# Fitting a helical minibinder to the loops of a cytochrome c

A surface rich in proline and glycine offers a binder few side chains to grip. At this site on cytochrome c from a Gemmatimonadales bacterium, nonpolar rings and methyl groups lie among charged arginines and exposed backbone. A binder has to cover the nonpolar patches without stripping water from polar groups that it cannot pair with.

Target sequence: MRWAVFPCLLALAAAPMQRAAAQAGGAAPKVTEQEYEGWRQYSVHCARCHGQDVLGNPVAANLLESVAPGGPAAEKEVFLKVVQQGRPPRGMPAFAGTMTPAQMEATYAYVRGRAEKRVPAGRPQRPGA

Starting minibinder, 63 residues: MIKKIIKLLKDAYESFKYIYRRYRRLLRKNRSGRNRRRIRRQYLQVVGSTAEQNFRQFLRIVN

Computed backbone of the complex, before any changes:
């Protein structure tokens, strides 16, 4: 005498789901307003040399590596100083006369977000849009 | 004024030399015709951007 019939767990197979295709598309991940503005400024001023979406251009520095921990521009102040002053003998011009400080900070926020994988490649979705 | 222009020209020369050396190295590492055309395009984009900014810096010095 023993009935031990708790065959429970079949659960899941039937919940096949719904595949909400994660690429369901419509919803690019949202970013902060500063990161969205940074994407715009990066696209206008930086992407030509450093690659669209911060994906890299082997002829110029890889910014994802530059801002990574231990990288040569890991600190925000260093990143901003390089953008302001450039590295003219290496072909990076100064942007102090072209971008405002707020635009440079937005650019940093976007590049940092890309490097920390909070901001994916592609056009970001503006917050509140 | 003249010292700033001389420094600008020196920095421009060094930058184009630096960028060209990277370009040549990339071409040696890449033998596919498609890759070489892409690398050439990337090189020209960097050179063009650098030249534009050097010209704008020159205008700021003389104005």
């Amino acid at each position: 005498m023993r009935w031990a019939v708790f065959p429970c767990l079949l659960a899941l197979a039937a919940a096949p789901m719904q595949r909400a295709a994660a690429q369901a598309g419509g919803a690019a991940p949202k970013v902060t307003e500063q990161e969205y503005e940074g994407w715009r400024q990066y696209s206008v001023h930086c992407a030509r040399c450093h690659g669209q979406d911060v994906l890299g251009n082997p002829v110029a520095a890889n910014l994802l590596e530059s801002v990574a921990p231990g990288g040569p521009a890991a600190e925000k102040e260093v990143f901003l100083k390089v953008v302001q002053q450039g590295r003219p003998p290496r072909g990076m011009p100064a942007f102090a006369g072209t971008m405002t400080p707020a635009q440079m900070e937005a650019t940093y926020a976007y590049v940092r977000g890309r490097a920390e994988k909070r901001v994916p490649a592609g056009r970001p979705q503006r917050p509140g849009a | 004024m003249i010292k700033k222009i001389i420094k600008l020209l020196k920095d421009a020369y060094e930058s184009f030399k630096y960028i060209y050396r990277r370009y040549r190295r990339l071409l040696r590492k890449n033998r596919s015709g498609r890759n070489r055309r892409r690398i050439r395009r990337q090189y020209l984009q960097v050179v063009g951007s650098t030249a534009e900014q050097n010209f704008r810096q020159f205008l700021r010095i003389v104005n």

All structures here were computed, and every change in binding is a prediction rather than a measurement. Each step mutated the best design so far, called the reference, and was compared with it. Target residues are labelled as such, and all others belong to the binder.

## Step 1: Val46→Ile/Gln53→Lys

Val46→Ile/Gln53→Lys was predicted to destabilize the complex greatly. In the binder's second helix, Val46 had rested against target Cys49 and Val59, and Gln53 against target Pro93. The variant could not be placed reliably, so the effects of added bulk and added charge remained unresolved.

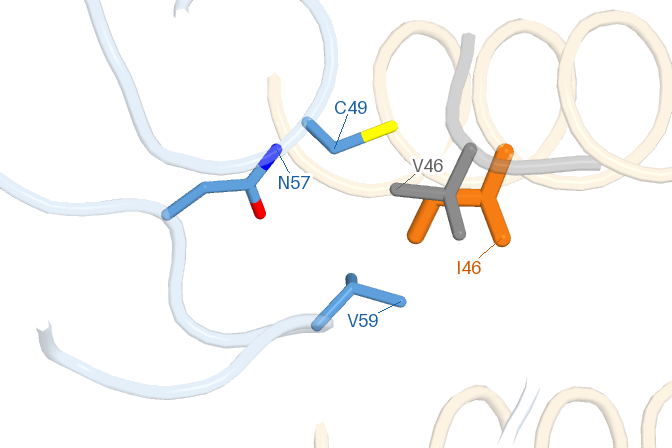
Val46→Ile overlaid on the earlier pose, with the old side chain gray, the new one orange, and target Cys49, Asn57 and Val59 blue. Here and below, any dashes link polar atoms that lie close in one sampled model; some don't hold up in repeat predictions, and the text doesn't count them.

## Step 2: Gln42→Leu

On its own, Gln42→Leu was predicted to destabilize the complex. Gln42, in helix 2, had lain against target Asn57 and Pro58. No dependable binding geometry emerged for the variant, but an amide may suit this partly polar spot better than a branched hydrocarbon.

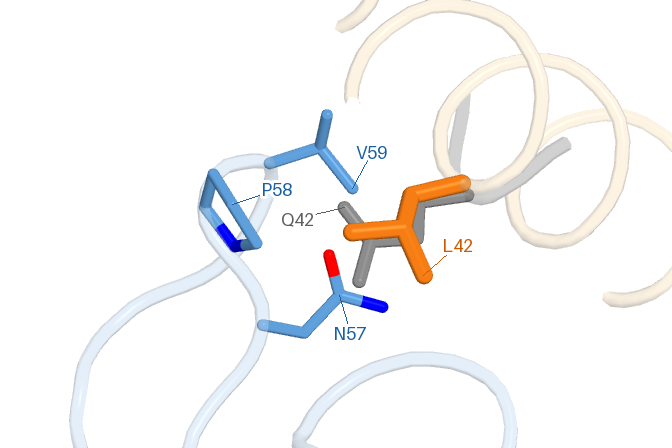
Gln42→Leu beside target Asn57, Pro58 and Val59.

## Step 3: Asp11→Tyr/Ile19→Asp

A large destabilization was predicted for Asp11→Tyr/Ile19→Asp, both in helix 1. Asp11 had touched target Pro88 and Pro89, while Ile19 only grazed target Val59, Arg90 and Gly91. A bulky ring beside the prolines or a partly buried carboxylate could have been responsible, but the variant's position was too uncertain to tell.

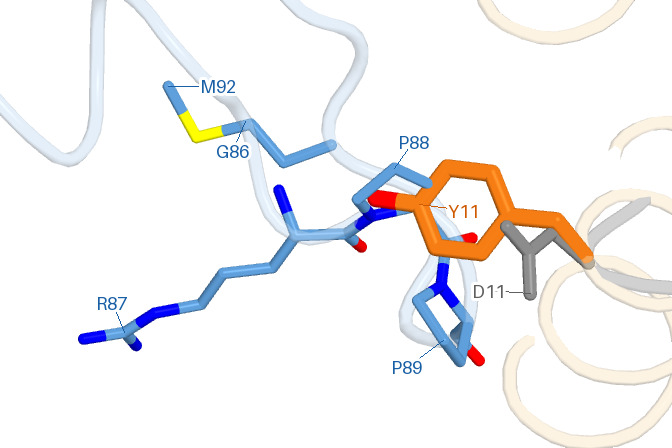
Asp11→Tyr overlaid on the earlier pose, near target Arg87, Pro88 and Pro89.

## Step 4: Gln45→Tyr/Gln53→Tyr

The helix 2 pair Gln45→Tyr/Gln53→Tyr was predicted to destabilize the complex. The glutamines had contacted target Arg48 and Pro93, respectively. Rigid rings may fit less readily than flexible amides, although no reliable arrangement was available to show this.

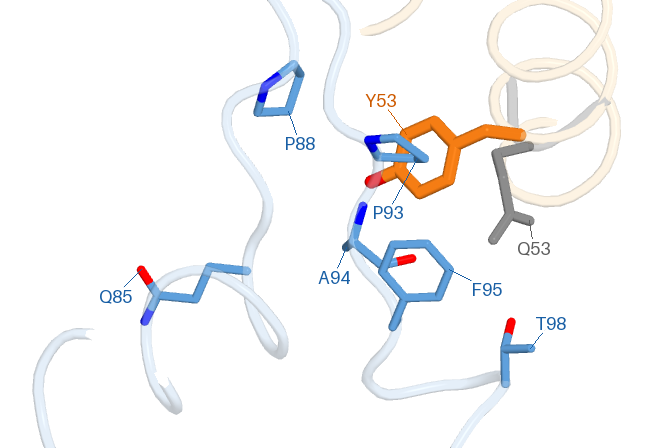
Gln53→Tyr overlaid on the earlier pose, near target Pro93, Ala94, Phe95 and Thr98.

## Step 5: Ile39→Leu/Ser49→Ala

Ile39→Leu/Ser49→Ala was predicted to stabilize the complex greatly and became the reference. Both positions lie in helix 2. Ile39 had made no lasting contact, whereas Leu39 reached target Pro58, and nearby Gln42 gained a backbone hydrogen bond with target Asn57. Ala49 lay against target Arg48, as serine had.

Leucine branches farther from the backbone than isoleucine, which may have helped it meet the proline ring. Both new residues also favor helices more than those they replaced. This step could not divide the credit between them.

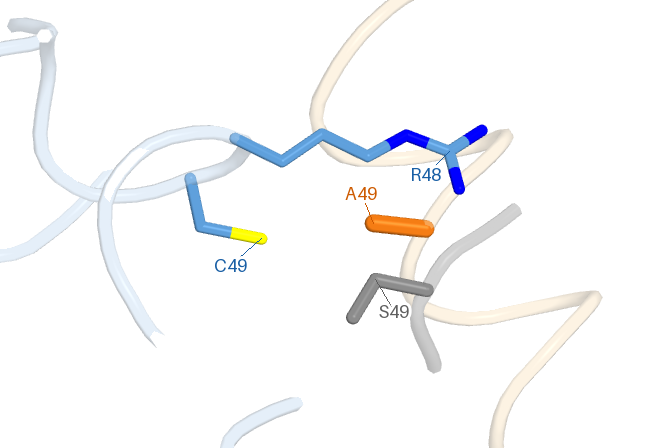
Ser49→Ala beside target Arg48 and Cys49.

## Step 6: Leu26→Tyr/Gln42→Asp

The prediction for Leu26→Tyr/Gln42→Asp was a less stable complex. In helix 1, Leu26 had covered target Pro58 and Val59, but tyrosine retained only the proline. Asp42 still touched target Asn57, yet lost the backbone hydrogen bond to it and the contact with target Pro58. Although Ile19 now met target Val59, thinner coverage of this loop was a plausible cause.

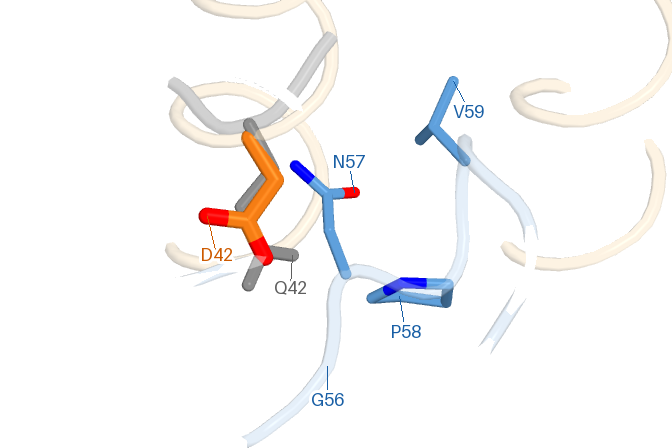
Gln42→Asp beside target Asn57, Pro58 and Val59.

## Step 7: Ala49→Asp

Ala49→Asp was predicted to destabilize the complex severely. The aspartate kept the contact with target Arg48, formed a salt bridge to it and also touched target Cys49, while Gln42 lost its backbone hydrogen bond with target Asn57. An ion pair need not be a net gain: the costs of dehydrating a carboxylate and placing aspartate in a helix probably outweighed the attraction.

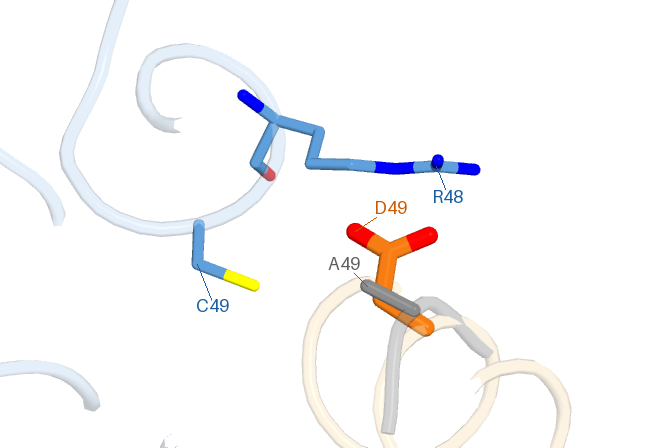
Ala49→Asp beside target Arg48 and Cys49.

## Step 8: Tyr18→Asp/Ala49→Glu

Together, Tyr18→Asp/Ala49→Glu were predicted to destabilize the complex greatly. Tyr18, in helix 1, had lain against target Arg90, and Ala49 against target Arg48. Acids might seem natural partners for these arginines, but the variant found no well-defined placement. Close packing may have mattered more than opposite charge at one or both positions.

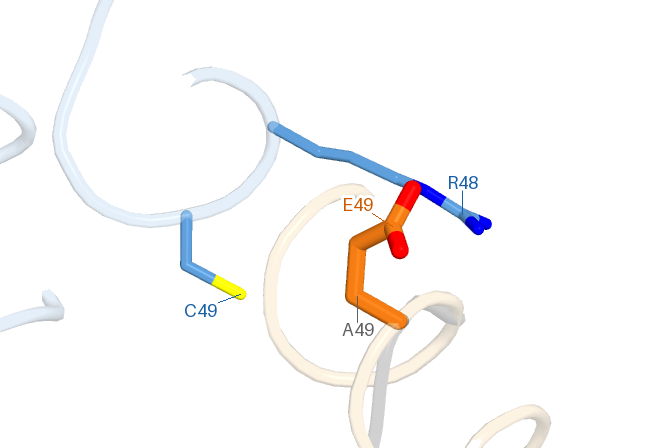
Ala49→Glu overlaid on the earlier pose, near target Arg48 and Cys49.

## Step 9: Val46→Thr/Ala49→Ser

Destabilization was predicted for Val46→Thr/Ala49→Ser. Threonine, which replaces one of valine's methyl groups with a hydroxyl, stayed against target Val59 and hydrogen-bonded to target Asn57 but left target Cys49. Ser49 still touched target Arg48. Gln42 lost both its packing and its backbone hydrogen bond with target Asn57, suggesting that the new bond came at the expense of existing interactions.

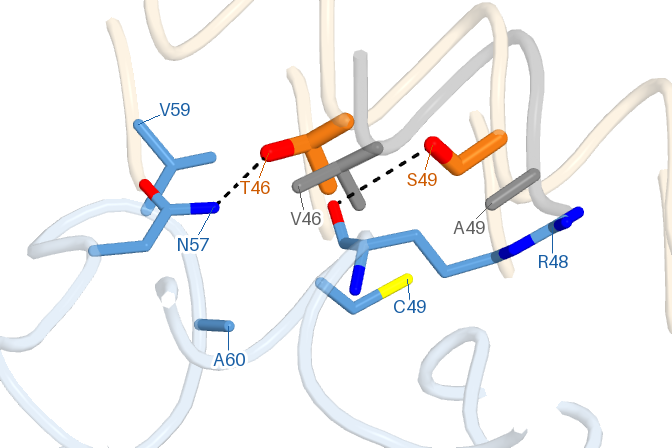
Val46→Thr/Ala49→Ser with target Arg48, Cys49, Asn57 and Val59.

## Step 10: Ser15→Phe/Tyr43→Val

Ser15→Phe/Tyr43→Val was predicted to destabilize the complex strongly. In helix 1, Phe15 preserved the main-chain hydrogen bond with target Pro89, but its packing moved from that proline to target Arg90 and Gly91. In helix 2, Val43 contacted target Val59 as tyrosine had.

Elsewhere, Ile19 and Thr50 gained contacts, while Arg22 lost hydrogen bonds to the backbone of target Val59 and Ala60, and Leu26 parted from target Val59. The altered side-chain volumes may have shifted how the binder sat across the two loops.

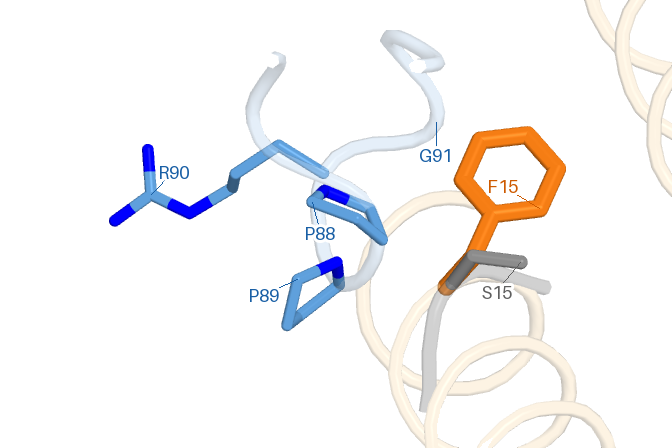
Ser15→Phe near target Pro89, Arg90 and Gly91, with the old binder overlaid on the new pose.

## Step 11: Ser15→Asp/Glu52→Leu

A much less stable complex was predicted for Ser15→Asp/Glu52→Leu. Ser15 had sat against target Pro89, sharing a main-chain hydrogen bond, and Glu52 in helix 2 had formed a salt bridge with target Arg48. The variant's placement was uncertain. Leucine cannot form that bridge, however, and aspartate may have been repelled by the loop's carbonyl oxygens.

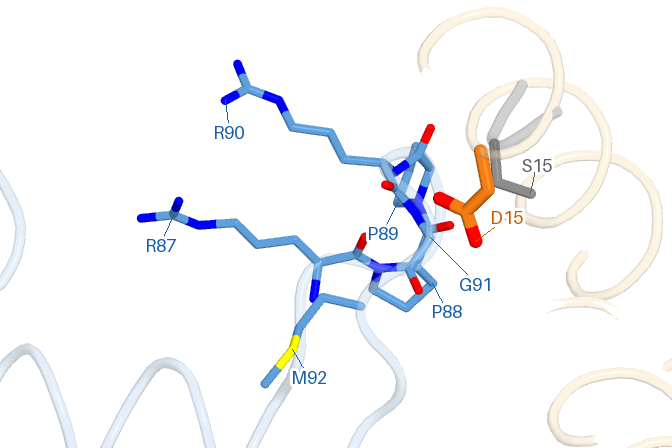
Ser15→Asp overlaid on the earlier pose, near target Pro88, Pro89 and Gly91.

## Step 12: Glu14→Gln

The single mutation Glu14→Gln was predicted to stabilize the complex greatly, and it joined Leu39 and Ala49 in the reference. This helix 1 position touched target Pro89 before and after, but its neighbors rearranged. Asp11 and Ser15 gave up their contacts with that proline. Ser15 instead hydrogen-bonded to the backbone of target Pro88 through both main chain and side chain, and settled against target Gly91. Removing a charge beside the proline ring probably allowed a better seating on the loop.

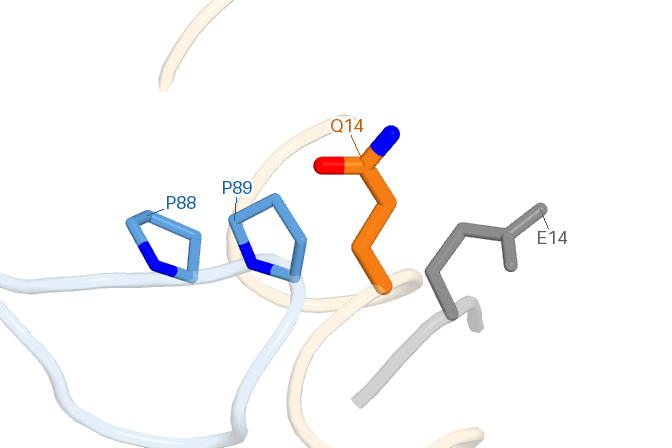
Glu14→Gln beside target Pro88 and Pro89.

## Step 13: Gln14→Asn

Shortening the side chain through Gln14→Asn was predicted to destabilize the complex greatly. Asn14 still touched target Pro89, but Asp11 and Ser15 returned to that proline, and Ser15 lost its interactions with target Pro88 and Gly91. Neutrality alone was evidently insufficient. Asparagine's smaller hydrocarbon portion and lower helix propensity may both have mattered.

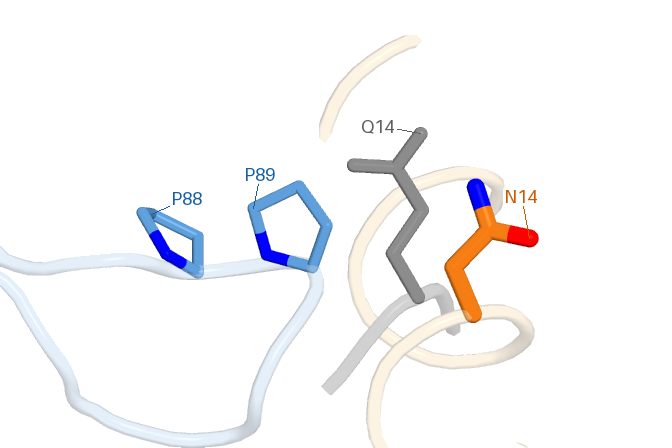
Gln14→Asn beside target Pro88 and Pro89.

## Step 14: Ile19→Phe/Gly48→Asp

Ile19→Phe/Gly48→Asp left the predicted stability essentially unchanged and was not carried forward. Phe19 kept isoleucine's contact with target Gly91 and added target Val59. Asp48, in helix 2, merely brushed target Arg48, as glycine had. Gln14 and Gln45 gained contacts while Arg22 lost its hold on target Ala60, so gains and losses may have cancelled.

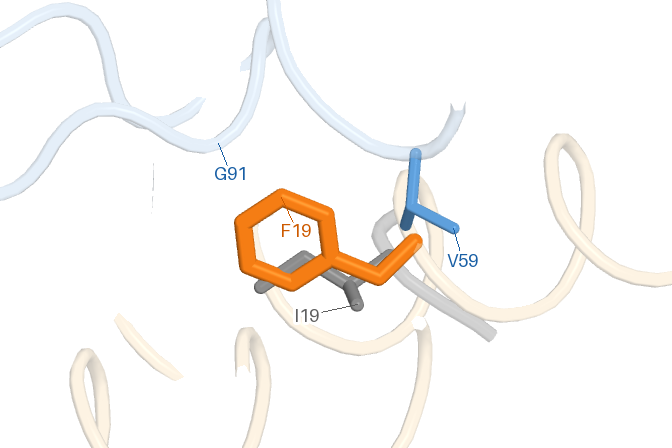
Ile19→Phe beside target Val59 and Gly91.

## Step 15: Tyr43→Leu/Val46→Thr

The combination Tyr43→Leu/Val46→Thr was predicted to destabilize the complex. Leu43 scarcely reached target Val59, against which tyrosine had rested, and Arg22 lost its hydrogen bond to that residue's backbone. Thr46 again traded contact with target Cys49 for a hydrogen bond to target Asn57. With step 9, this suggested a preference for valine, although threonine was never tested alone.

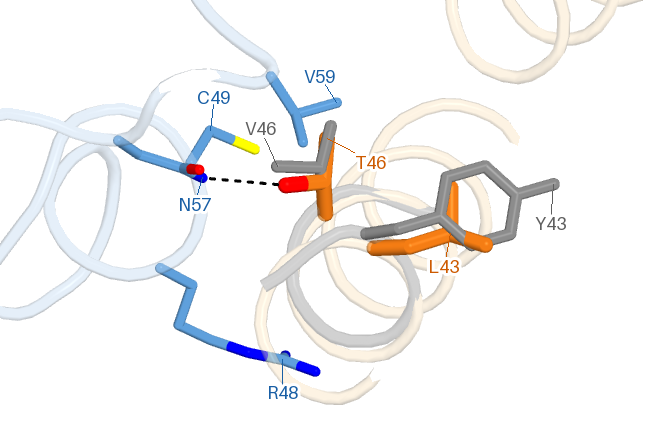
Tyr43→Leu/Val46→Thr with target Cys49, Asn57 and Val59.

## Step 16: Arg22→Glu

The charge reversal Arg22→Glu was predicted to be roughly neutral, and the reference stood. From helix 1, Arg22 had hydrogen-bonded to the backbone of target Pro58, Val59 and Ala60, whereas glutamate made no persistent contact. Gln42 and Tyr43 also lost packing, while Gln45 gained contact with target Arg48. The contacts did not explain why these losses cost so little.

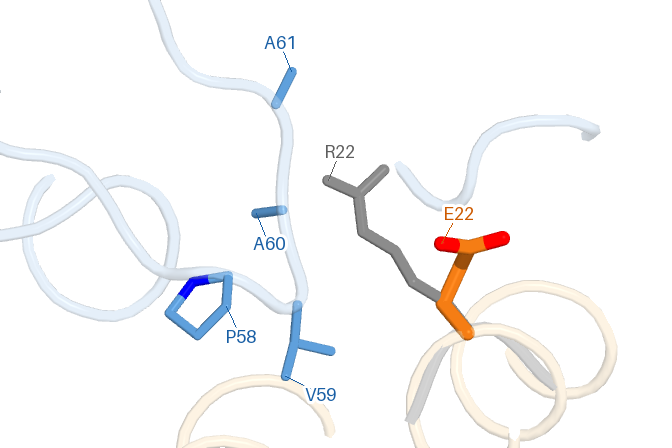
Arg22→Glu beside target Pro58, Val59 and Ala60.

## Step 17: Gln14→Leu/Asn54→Tyr

Gln14→Leu/Asn54→Tyr was predicted to stabilize the complex, and both mutations were kept. Leu14 maintained the contact with target Pro89. In helix 2, Tyr54 lay against target Pro93, which asparagine had hardly reached. Arg60 gained a hydrogen bond to target Thr98, while Gln57 lost one to the backbone of target Ala96. Aliphatic and aromatic surfaces both pair well with proline, so either mutation could have contributed.

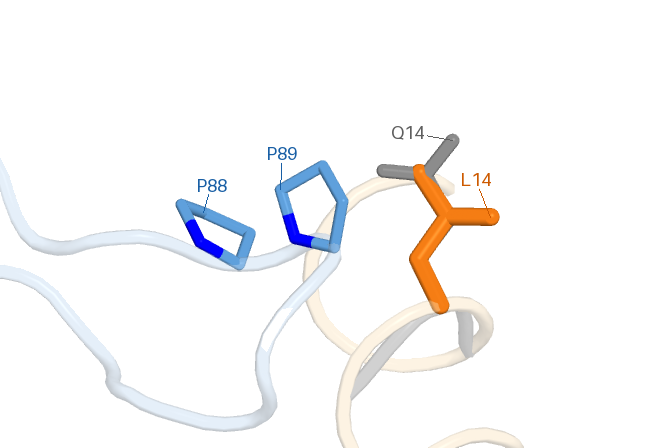
Gln14→Leu beside target Pro88 and Pro89.

## The resulting design

The variant from step 17 was the best overall. It differed from the start by Glu14→Leu/Ile39→Leu/Ser49→Ala/Asn54→Tyr and was predicted to form a far more stable complex, with a confidently modelled interface.

Final sequence: MIKKIIKLLKDAYLSFKYIYRRYRRLLRKNRSGRNRRRLRRQYLQVVGATAEQYFRQFLRIVN

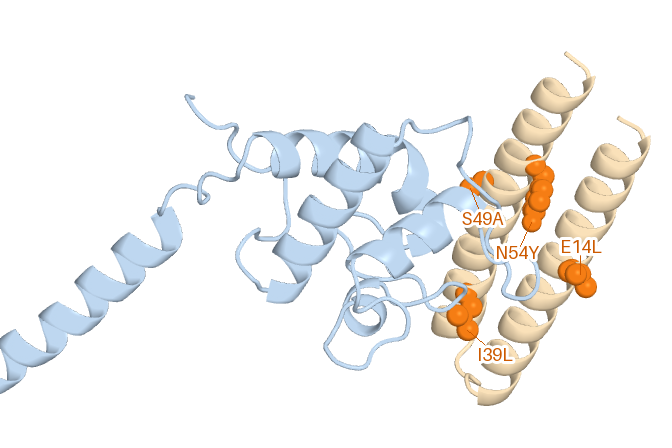
The whole final complex, with the target pale blue, the binder pale orange and the side chains that differ from the start as orange spheres.

## What this target wants from a binder

Along the target loop from Pro88 to Gly91, the predictions favored an uncharged, helix-forming residue with enough hydrocarbon at position 14: glutamine or leucine rather than glutamate or asparagine. Beside it, the best designs kept a small Ser15 bonded to the target backbone and an aromatic Tyr18 against target Arg90.

Around target Pro58 and Val59, they favored largely nonpolar cover from Leu26, Leu39, Tyr43 and Val46, with the amide of Gln42 beside target Asn57. At target Arg48, the preferred arrangement was a small Ala49 at close range, with Glu52 supplying the salt bridge. Thr50, Gln53 and Tyr54 covered target Pro93, while the polar Gln53, Gln57 and Arg60 hydrogen-bonded to the loop beyond it.

Single mutations argued against aspartate at 49 and leucine at 42. Paired mutations gave less certain warnings against bulk or charge at 15 and 53, and against replacing Val46. Arg22, although well connected, could be replaced with little predicted effect. Overall, the predictions favored close, mostly uncharged packing against these loops, and an added salt bridge or hydrogen bond did not by itself signal a more stable complex.